# Designing a Minibinder Against a Mixed Greasy and Polar Helical Surface

The target is the transcriptional initiation protein Tat from Thalassotalea, or possibly one domain of it. The site poses a familiar chemical problem: two kinds of surface lie side by side. Its helices offer oily side chains such as Ile7, Leu10, Val165, Phe168, Phe169 and Leu178, which reward a binder that covers them with carbon. Around them sit groups that want polar partners: the positive charges of Arg3, Arg4 and Lys161, and a loop rich in serine, threonine and proline from Leu57 to Pro63. A binder must grease the first kind without leaving the second unsatisfied.

Target sequence: MERRQAIKALLASIGVAASSQTLFRIAQASQQNPPESQLWFREDQLELIKQFSEIILPETSSPGATTLKLHYFVDIMVKETLGKQKQRLFLNGLTLFQKALPTNDTEHKTPQLCVNYLSHFFSLPHTQLEEYQNFDALPLKKIPANKKAHYYQYAFLSTLKTLLVIGFFTHENVANILRDPKDYPVMYQPG

The starting binder is a minibinder of two helices joined by a short loop. Helix 1 runs up to about residue 31, the loop spans the mid-30s, and helix 2 carries most of the rest.

Starting binder sequence: MSEEEEEKEEELERLEEELEEAEEELLRMLRHGDGGENPEGSEKLRKAAAKYAIVGLRIDKVKEK

This is the structural model for those sequences.
């Protein structure tokens, strides 16, 4: 039984055309603690991706991004499924966050700073989101220079959130729950 | 067309409408909103994604009979 229908819109939203078999292989590889030679990001880059990912999908009654090893899923997806312009866009945003965050976080300020960035970029005015949608259709060199940094940061975070949701769906434990949903609406209950 | 085929077609229409609604809500949350900065927003994101996935699976089951 394939789950292709359930994730098609998510893949299209980031310009990815990947088969169910490809997504399953990537999900399985992410669970095997892939060796550094198979990873696209450096350790410091991957640690920052992991930090943002755990804030976006924290451990609750549902497993969080770290427990599901979604940072490895993101790495492999960016390497194998994103086109070169999307890869560059993602790396540019990641690099800007690396430069903005402390290199030595002895006071453990990075988690709150990441929360603040996520809150800022996911509360942008509608007009700014429309502008960024227009930028998505442009070559990177055509984006106004004074707007590139902020757009790169948004594009990194929005693509990351989408990849995390795709990875959450393709994880074996979550996929088993979705395959046999016993989700009866509570509003069925009389009274 | 048989009564069974008519019921299947009507069920698919309802499910396709539900899928479009779930898709729109999920894509909106991926671009903007509460998803990802607090536990309540993250849970809303998971639920929207699960609803989209469940409706998609129901469509697949109906098509298989």
């Amino acid at each position: 039984m394939e789950r292709r229908q359930a994730i098609k819109a998510l893949l299209a939203s980031i310009g990815v055309a990947a088969s169910s078999q490809t997504l399953f292989r990537i999900a399985q590889a992410s669970q095997q603690n892939p060796p550094e030679s198979q990873l696209w990001f450096r350790e410091d880059q991957l640690e920052l991706i992991k930090q943002f990912s755990e804030i976006i999908l924290p451990e609750t009654s549902s497993p969080g991004a770290t427990t599901l090893k979604l940072h490895y899923f993101v790495d492999i997806m960016v390497k194998e499924t994103l086109g070169k312009q999307k890869q560059r866009l993602f790396l540019n945003g990641l690099t800007l966050f690396q430069k903005a965050l402390p290199t030595n976080d002895t006071e453990h300020k990075t988690p709150q700073l990441c929360v603040n960035y996520l809150s800022h970029f996911f509360s942008l005015p509608h007009t700014q989101l429309e502008e960024y949608q227009n930028f998505d259709a442009l070559p990177l060199k055509k984006i106004p220079a004074n707007k590139k940094a902020h757009y790169y940061q948004y594009a990194f975070l929005s693509t990351l959130k989408t990849l995390l949701v795709i990875g959450f769906f393709t994880h074996e434990n979550v996929a088993n729950i979705l395959r046999d949903p016993k989700d009866y609406p509570v509003m069925y209950q009389p009274g | 067309m048989s009564e069974e085929e008519e019921e299947k077609e009507e069920e698919l229409e309802r499910l396709e409408e539900e899928l479009e609604e779930a898709e729109e809500e999920l894509l909106r949350m991926l671009r903007h909103g509460d998803g990802g900065e607090n536990p309540e927003g993250s849970e809303k994101l998971r639920k929207a994604a699960a609803k989209y996935a469940i409706v998609g699976l129901r469509i697949d089951k109906v098509k298989e009979k």

Everything below, structures and outcomes alike, is computed rather than measured: binding is judged from predicted complexes and how favorable their interfaces look. Each design changes the incumbent, meaning the best design so far.

Design 1. If the binder is given Ala53 to Leu, it will likely bind the target better. Position 53 lies on helix 2, where the alanine packs on the target's Phe169 and Leu178. The leucine keeps both contacts and adds Ala6 and Ile7, and neighboring Ala50 of the binder now also packs on Phe169. A larger nonpolar side chain probably buries more of this oily patch. Leu53 is carried forward.

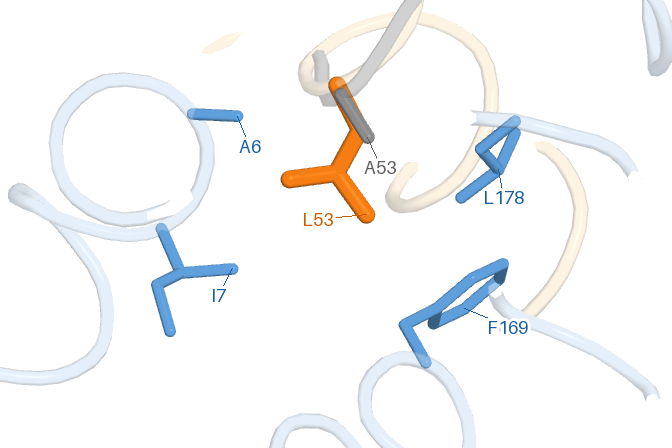
Close-up of Ala53 to Leu, with the old side chain in gray, the new one in orange and the target's Ala6, Ile7, Phe169 and Leu178 in blue. In every panel, a dashed line is a polar contact in that particular model; only those that persist from model to model count as bonds in the text.

Design 2. Given Arg58 to His, the variant is expected to equal the incumbent in binding the target. Position 58 is further along helix 2, and neither the arginine nor the histidine makes a steady contact with the target. The binder's Ile54 gains packing on Tyr188, with no visible benefit. A side chain that does little at the interface can probably be exchanged at little cost. The incumbent stays as it is.

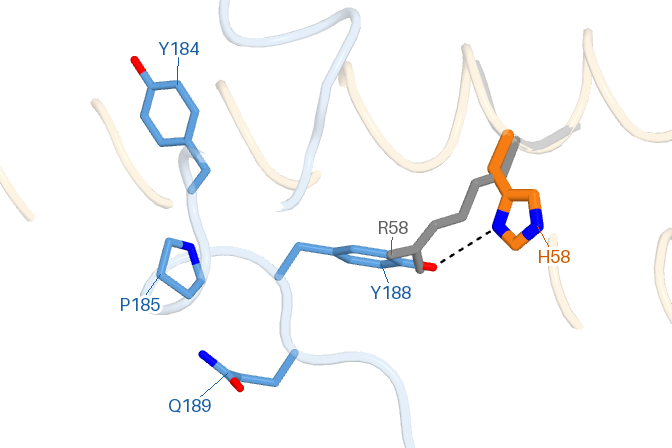
Close-up of Arg58 to His, with the target's Tyr184, Pro185, Tyr188 and Gln189.

Design 3. Within the binder, the Glu23 to Gln change is predicted to increase its affinity for the target. Residue 23 is on helix 1, where the glutamate packs on the target's Ala9. Curiously, the glutamine touches Ala9 only lightly, so the local contact does not explain the gain. Elsewhere, the binder's Ala50 picks up packing on Tyr184, and its Asp60 side chain hydrogen-bonds to the backbone of Arg4. Losing a negative charge beside a nonpolar alanine may also help. Gln23 joins Leu53 in the incumbent.

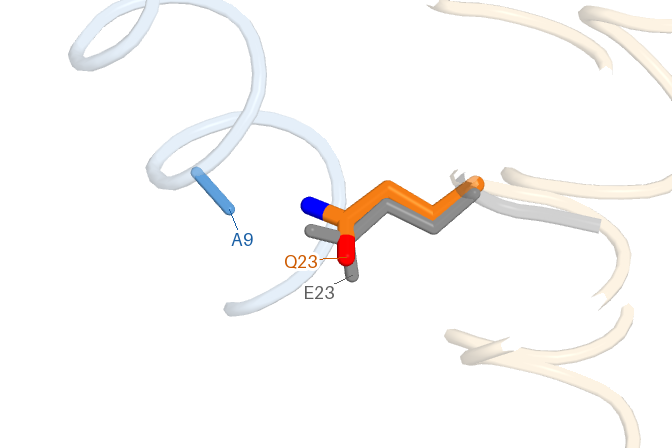
Close-up of Glu23 to Gln, with the target's Ala9.

Design 4. Against the target, the Arg58 to His form is predicted to perform on a par with the incumbent. This is the mutation of design 2, now tried alongside Gln23. The arginine only grazes Tyr188, and the histidine makes no steady contact. Ala50 of the binder loses its packing on Tyr184, yet the prediction hardly moves. Position 58 again looks peripheral, and the arginine is kept.

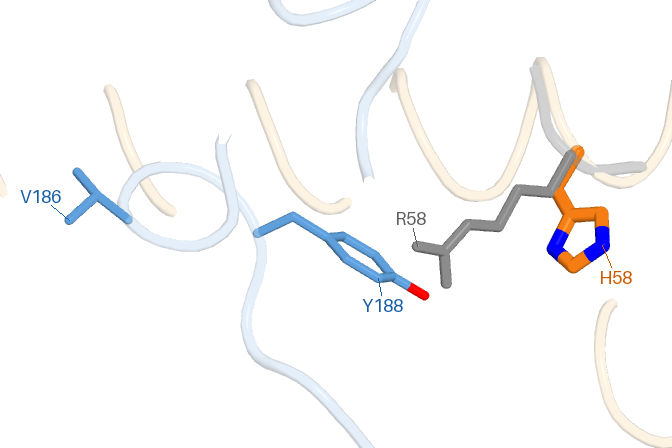
Close-up of Arg58 to His, with the target's Val186 and Tyr188.

Design 5. According to the structural model, His32 to Tyr decreases binding to the target. His32 sits in the loop, packing on Phe122, Ser123 and Leu129 while its side chain hydrogen-bonds to the backbone of Leu124. The tyrosine keeps Leu129 but trades the rest for packing and a hydrogen bond at His126. Binder residues Arg46 and Ala50 gain packing on Tyr188, which does not make up the difference. The bulkier ring probably cannot occupy the histidine's place and keep its polar contact. His32 stays.

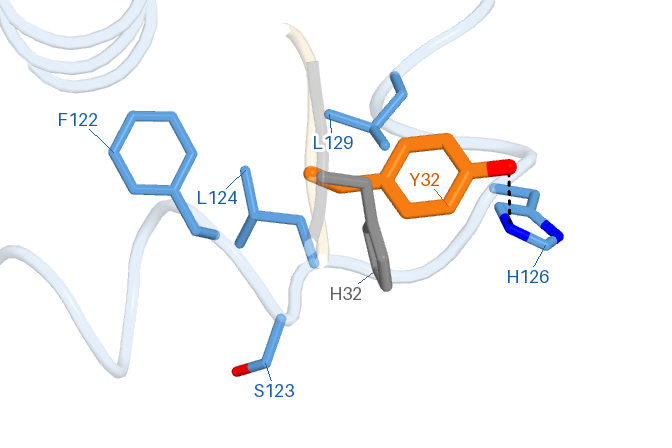
Close-up of His32 to Tyr, with the target's Phe122, Ser123, Leu124, His126 and Leu129.

Design 6. If the binder is given Lys51 to Arg, Arg58 to His and Lys65 to Arg together, it will likely bind the target no differently. Lys51 has a faint contact with Met187 that the arginine does not hold steadily. Residue 58 swaps a slight touch on Tyr188 for one on Pro190, and residue 65 makes no steady contact in either form. A new backbone-to-backbone hydrogen bond links the binder's Gly36 to Ile56, without a predicted gain. Two of the mutations preserve positive charge, and all three sites seem marginal to the interface. None is adopted.

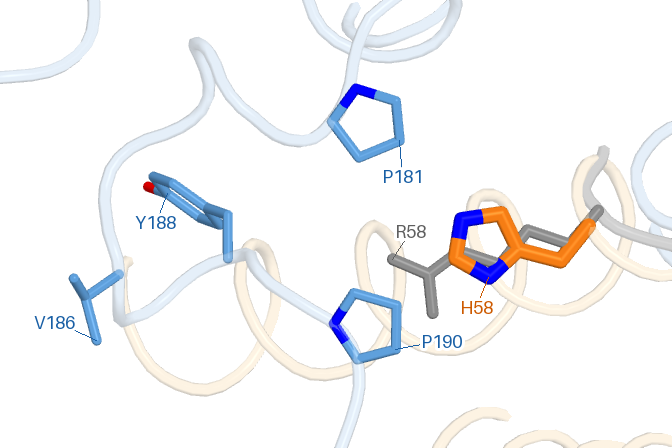
Close-up of Arg58 to His, with the target's Pro181, Val186, Tyr188 and Pro190.

Design 7. Given Ile54 to Ala, the variant is expected to equal the incumbent in binding the target. Ile54, on helix 2, packs on Leu178 and Pro181; the alanine retains only a slight touch on Leu178. Losing that much carbon might be expected to hurt. Perhaps it does not because the binder's Leu53 also covers Leu178, making the isoleucine partly redundant. Ile54 remains for now.

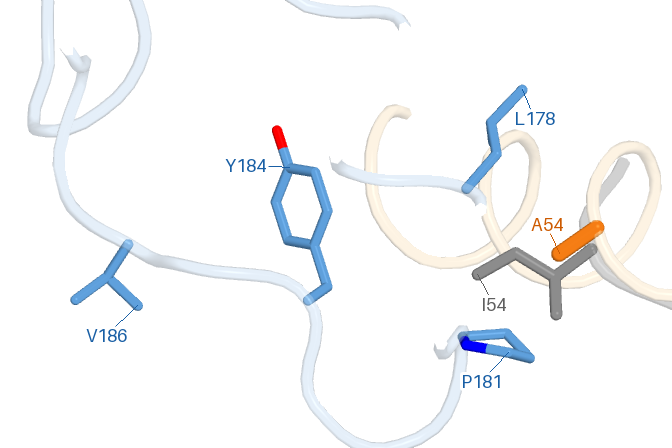
Close-up of Ile54 to Ala, with the target's Leu178, Pro181, Tyr184 and Val186.

Design 8. Within the binder, the Glu43 to Leu change is predicted to decrease its affinity for the target, and by a large margin. Near the start of helix 2, Glu43 hydrogen-bonds to Thr60 and Ser62 in the target's polar loop. The leucine makes no steady contact, and the whole binder shifts: His32 loses Phe122, and Arg46 loses Ser62 and Phe168. A new contact from the binder's Glu37 to Ser119 is small compensation. A nonpolar side chain cannot replace those hydrogen bonds, which is the likely root of the trouble. Glu43 stays.

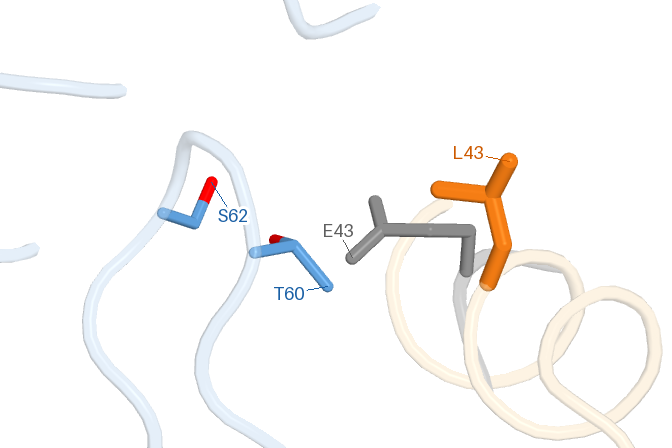
Close-up of Glu43 to Leu, with the target's Thr60 and Ser62.

Design 9. Against the target, the Glu37 to Asp form is predicted to perform on a par with the incumbent. Glu37 lies in the loop and only brushes Ile55 and Val115. The aspartate, one carbon shorter with the same charge, is just as loosely placed, near Val115 and Ser119. Exchanging one weak contact for another plausibly changes little. The glutamate is retained.

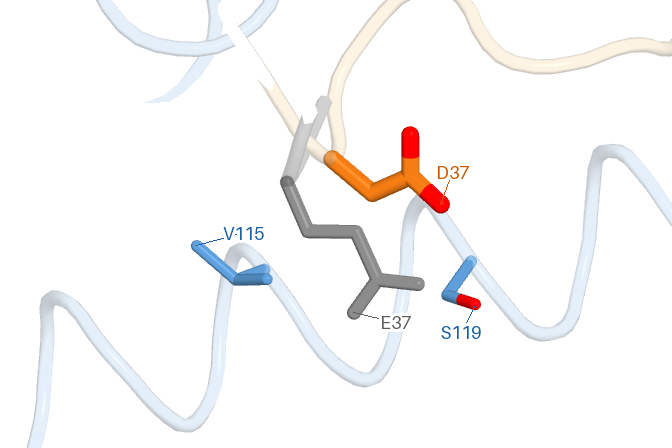
Close-up of Glu37 to Asp, with the target's Val115 and Ser119.

Design 10. According to the structural model, Gly35 to Tyr, Leu53 to Val and Glu64 to Trp together decrease binding to the target severely. In the incumbent, Gly35 lightly touches Ile56 and Lys161, Leu53 packs on Ala6, Ile7, Phe169 and Leu178, and Glu64 forms a salt bridge with Arg3. The model no longer places the binder reliably, so no new contacts can be read. Tryptophan cannot supply the lost negative charge, and valine offers less carbon than leucine, but the blame cannot be divided among the three. All are dropped.

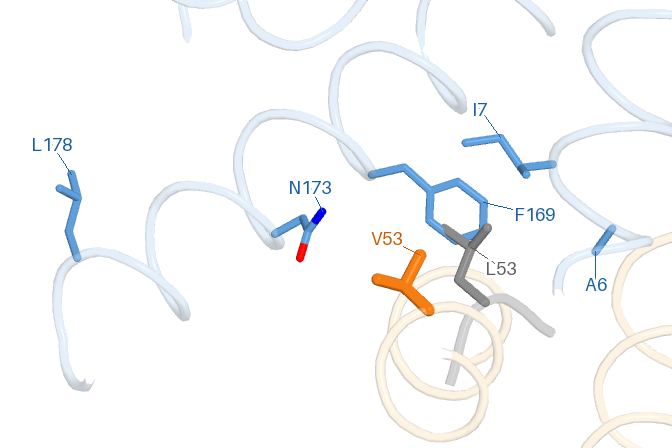
Close-up of Leu53 to Val, with the target's Ala6, Ile7, Phe169, Asn173 and Leu178.

Design 11. If the binder is given Met29 to Val, Arg46 to Lys and Ala50 to Glu together, it will likely bind the target much worse. The backbone of Met29 hydrogen-bonds to Lys161. Arg46 packs on Leu57, Ser62 and Phe168, and its side chain hydrogen-bonds to Thr60 and to the backbone of Pro58 and Pro63. Ala50 packs on Phe169 and Tyr184. With the mutations, the predicted placement is too uncertain to interpret. A charged glutamate against two aromatic rings is one plausible culprit, though the set does not isolate it. The incumbent is unchanged.

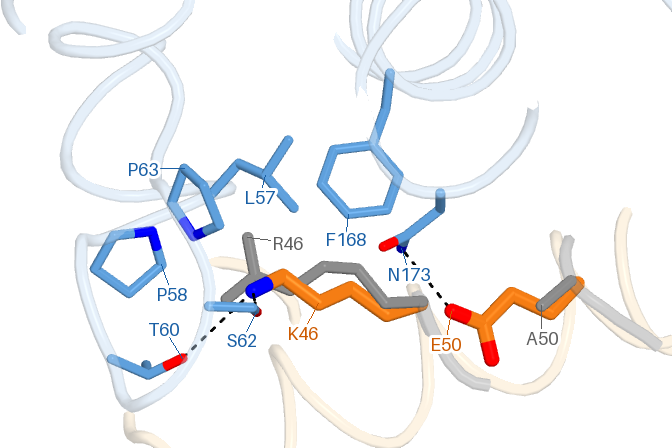
Close-up of Arg46 to Lys and Ala50 to Glu, with the target's Leu57, Pro58, Thr60, Ser62, Pro63, Phe168 and Asn173.

Design 12. Given Glu11 to Lys, Leu27 to Val and Gly35 to Arg, the variant is expected to fall far short of the incumbent in binding the target. Residue 11 has no steady contact before or after. Leu27 gives up a light touch on Leu10 and Ser13, while residue 35 moves from grazing Ile56 and Lys161 to grazing Ser119 and Ser123. The binder's Asp60 also loses its hydrogen bond to the backbone of Arg4. Placing a positive arginine near Lys161 may be unfavorable, but these modest contact changes do not fully account for so large a drop. None of the three is kept.

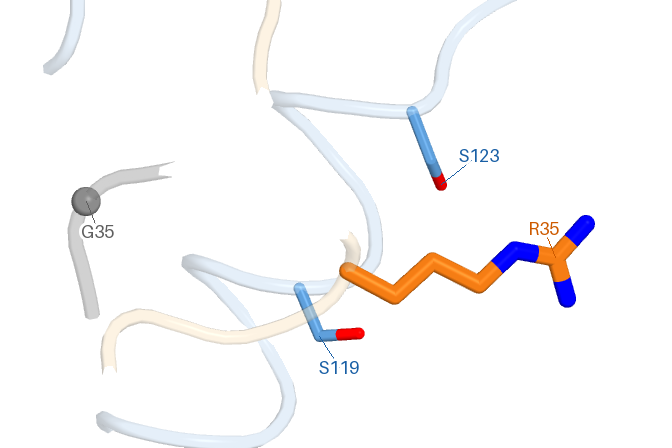
Close-up of Gly35 to Arg, the old binder laid onto the new pose, with the target's Ser119 and Ser123.

Design 13. Within the binder, the combined Glu11 to Leu, Leu45 to Ile and Ala50 to Leu change is predicted to decrease its affinity for the target greatly. Glu11 makes no steady contact, Leu45 packs on Lys161 and Val165, and Ala50 packs on Phe169 and Tyr184. Here too the model cannot settle where the binder sits. All three replacements are nonpolar, so added grease is no guarantee of a better fit; the larger side chain at 50 may crowd its aromatic neighbors. Which mutation matters most remains open, and the incumbent stands.

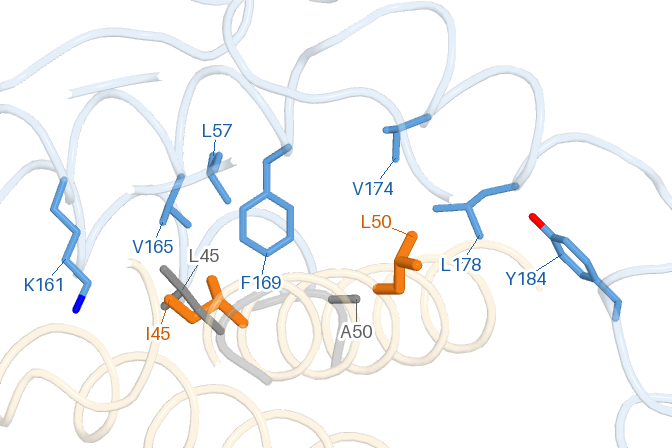
Close-up of Ala50 to Leu and Leu45 to Ile, with the target's Leu57, Lys161, Val165, Phe169, Val174, Leu178 and Tyr184.

Design 14. Against the target, the form with Glu37 to Asp, Glu43 to Asp and Leu45 to Ala is predicted to perform far worse than the incumbent. Glu43 hydrogen-bonds to Thr60 and Ser62, and Leu45 packs on Lys161 and Val165; the mutant's own arrangement is left unresolved. Since Glu37 to Asp alone is predicted to be neutral, suspicion falls on the other two: a shorter acid may not reach the polar loop, and alanine provides less packing. The glutamates and the leucine remain.

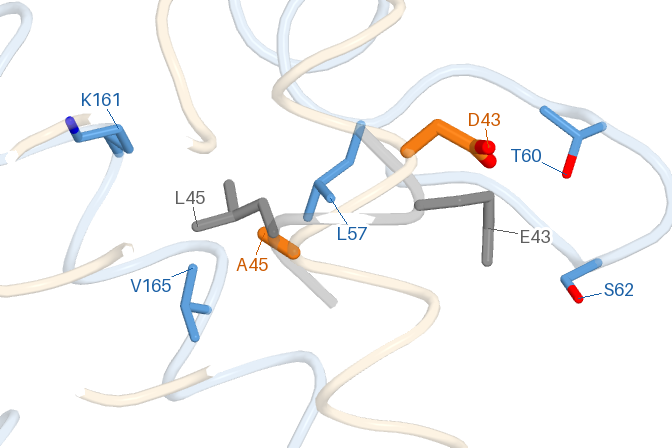
Close-up of Glu43 to Asp and Leu45 to Ala, with the target's Leu57, Thr60, Ser62, Lys161 and Val165.

Design 15. According to the structural model, Gly33 to Leu decreases binding to the target drastically. Gly33 is in the loop, joined to Phe122 by a backbone-to-backbone hydrogen bond. With leucine there, no trustworthy placement emerges. Glycine has no side chain beyond a hydrogen, so the likeliest reading is that the leucine's bulk does not fit where the loop meets the target so closely. The glycine is kept.

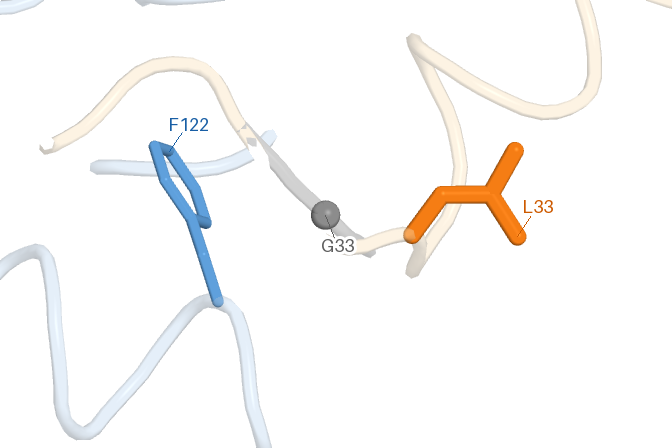
Close-up of Gly33 to Leu, with the target's Phe122.

Design 16. If the binder is given Leu27 to Phe, Glu37 to Tyr and Ile54 to Ala together, it will likely bind the target better. On helix 1, Phe27 turns a light touch on Leu10 and Ser13 into real packing. In the loop, Tyr37 packs on Leu118, Ser119 and Phe122, where the glutamate merely brushed Ile55 and Val115. Ala54 gives up packing on Leu178 and Pro181, a loss already predicted to be neutral by itself. The gain therefore probably comes from the added aromatic surface at 27, at 37 or at both, which this design cannot separate. All three mutations enter the incumbent.

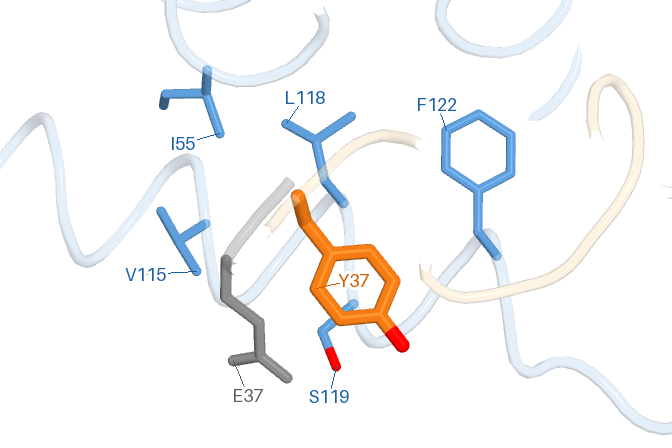
Close-up of Glu37 to Tyr, with the target's Ile55, Val115, Leu118, Ser119 and Phe122.

This last incumbent is the overall best. It carries Gln23, Phe27, Tyr37, Leu53 and Ala54, and is predicted to bind far better than the starting design.

Final binder sequence: MSEEEEEKEEELERLEEELEEAQEELFRMLRHGDGGYNPEGSEKLRKAAAKYLAVGLRIDKVKEK

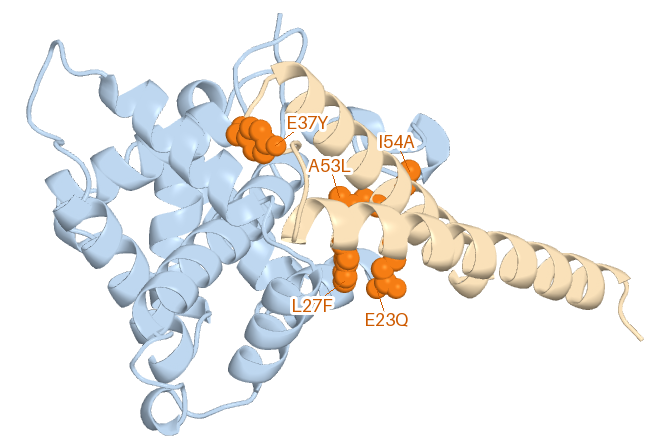
The whole final complex, with the target in pale blue, the binder in pale orange and the side chains that differ from the start shown as orange spheres.

What does this target want from a binder? On helix 2, the predictions favor a leucine at 53 to cover Ala6, Ile7, Phe169 and Leu178. Leu45 on Lys161 and Val165, and the small Ala50 on Phe169, are best left alone, though their replacements were tried only in groups. Position 54 tolerates alanine.

Toward the polar loop, the predictions favor keeping Glu43, whose hydrogen bonds to Thr60 and Ser62 a leucine cannot replace. Arg46 serves the same loop while packing on Phe168, so it merits caution too, although its one replacement came with others.

In the binder's own loop, His32 and Gly33 look finely fitted: the first needs its polar contact, the second its lack of bulk. Gly35 is probably similar, since both designs that enlarge it fare badly, but neither isolates it. Aromatic side chains at 27 and 37 are promising as a pair, with their separate shares unknown.

On helix 1, glutamine is preferred to glutamate at 23, for reasons the contacts leave unclear. Position 58 can be arginine or histidine with little expected effect. The predictions favor adding nonpolar surface where the target is oily and there is room, and advise against greasing the polar loop, crowding the glycines or putting charge against the aromatic patch.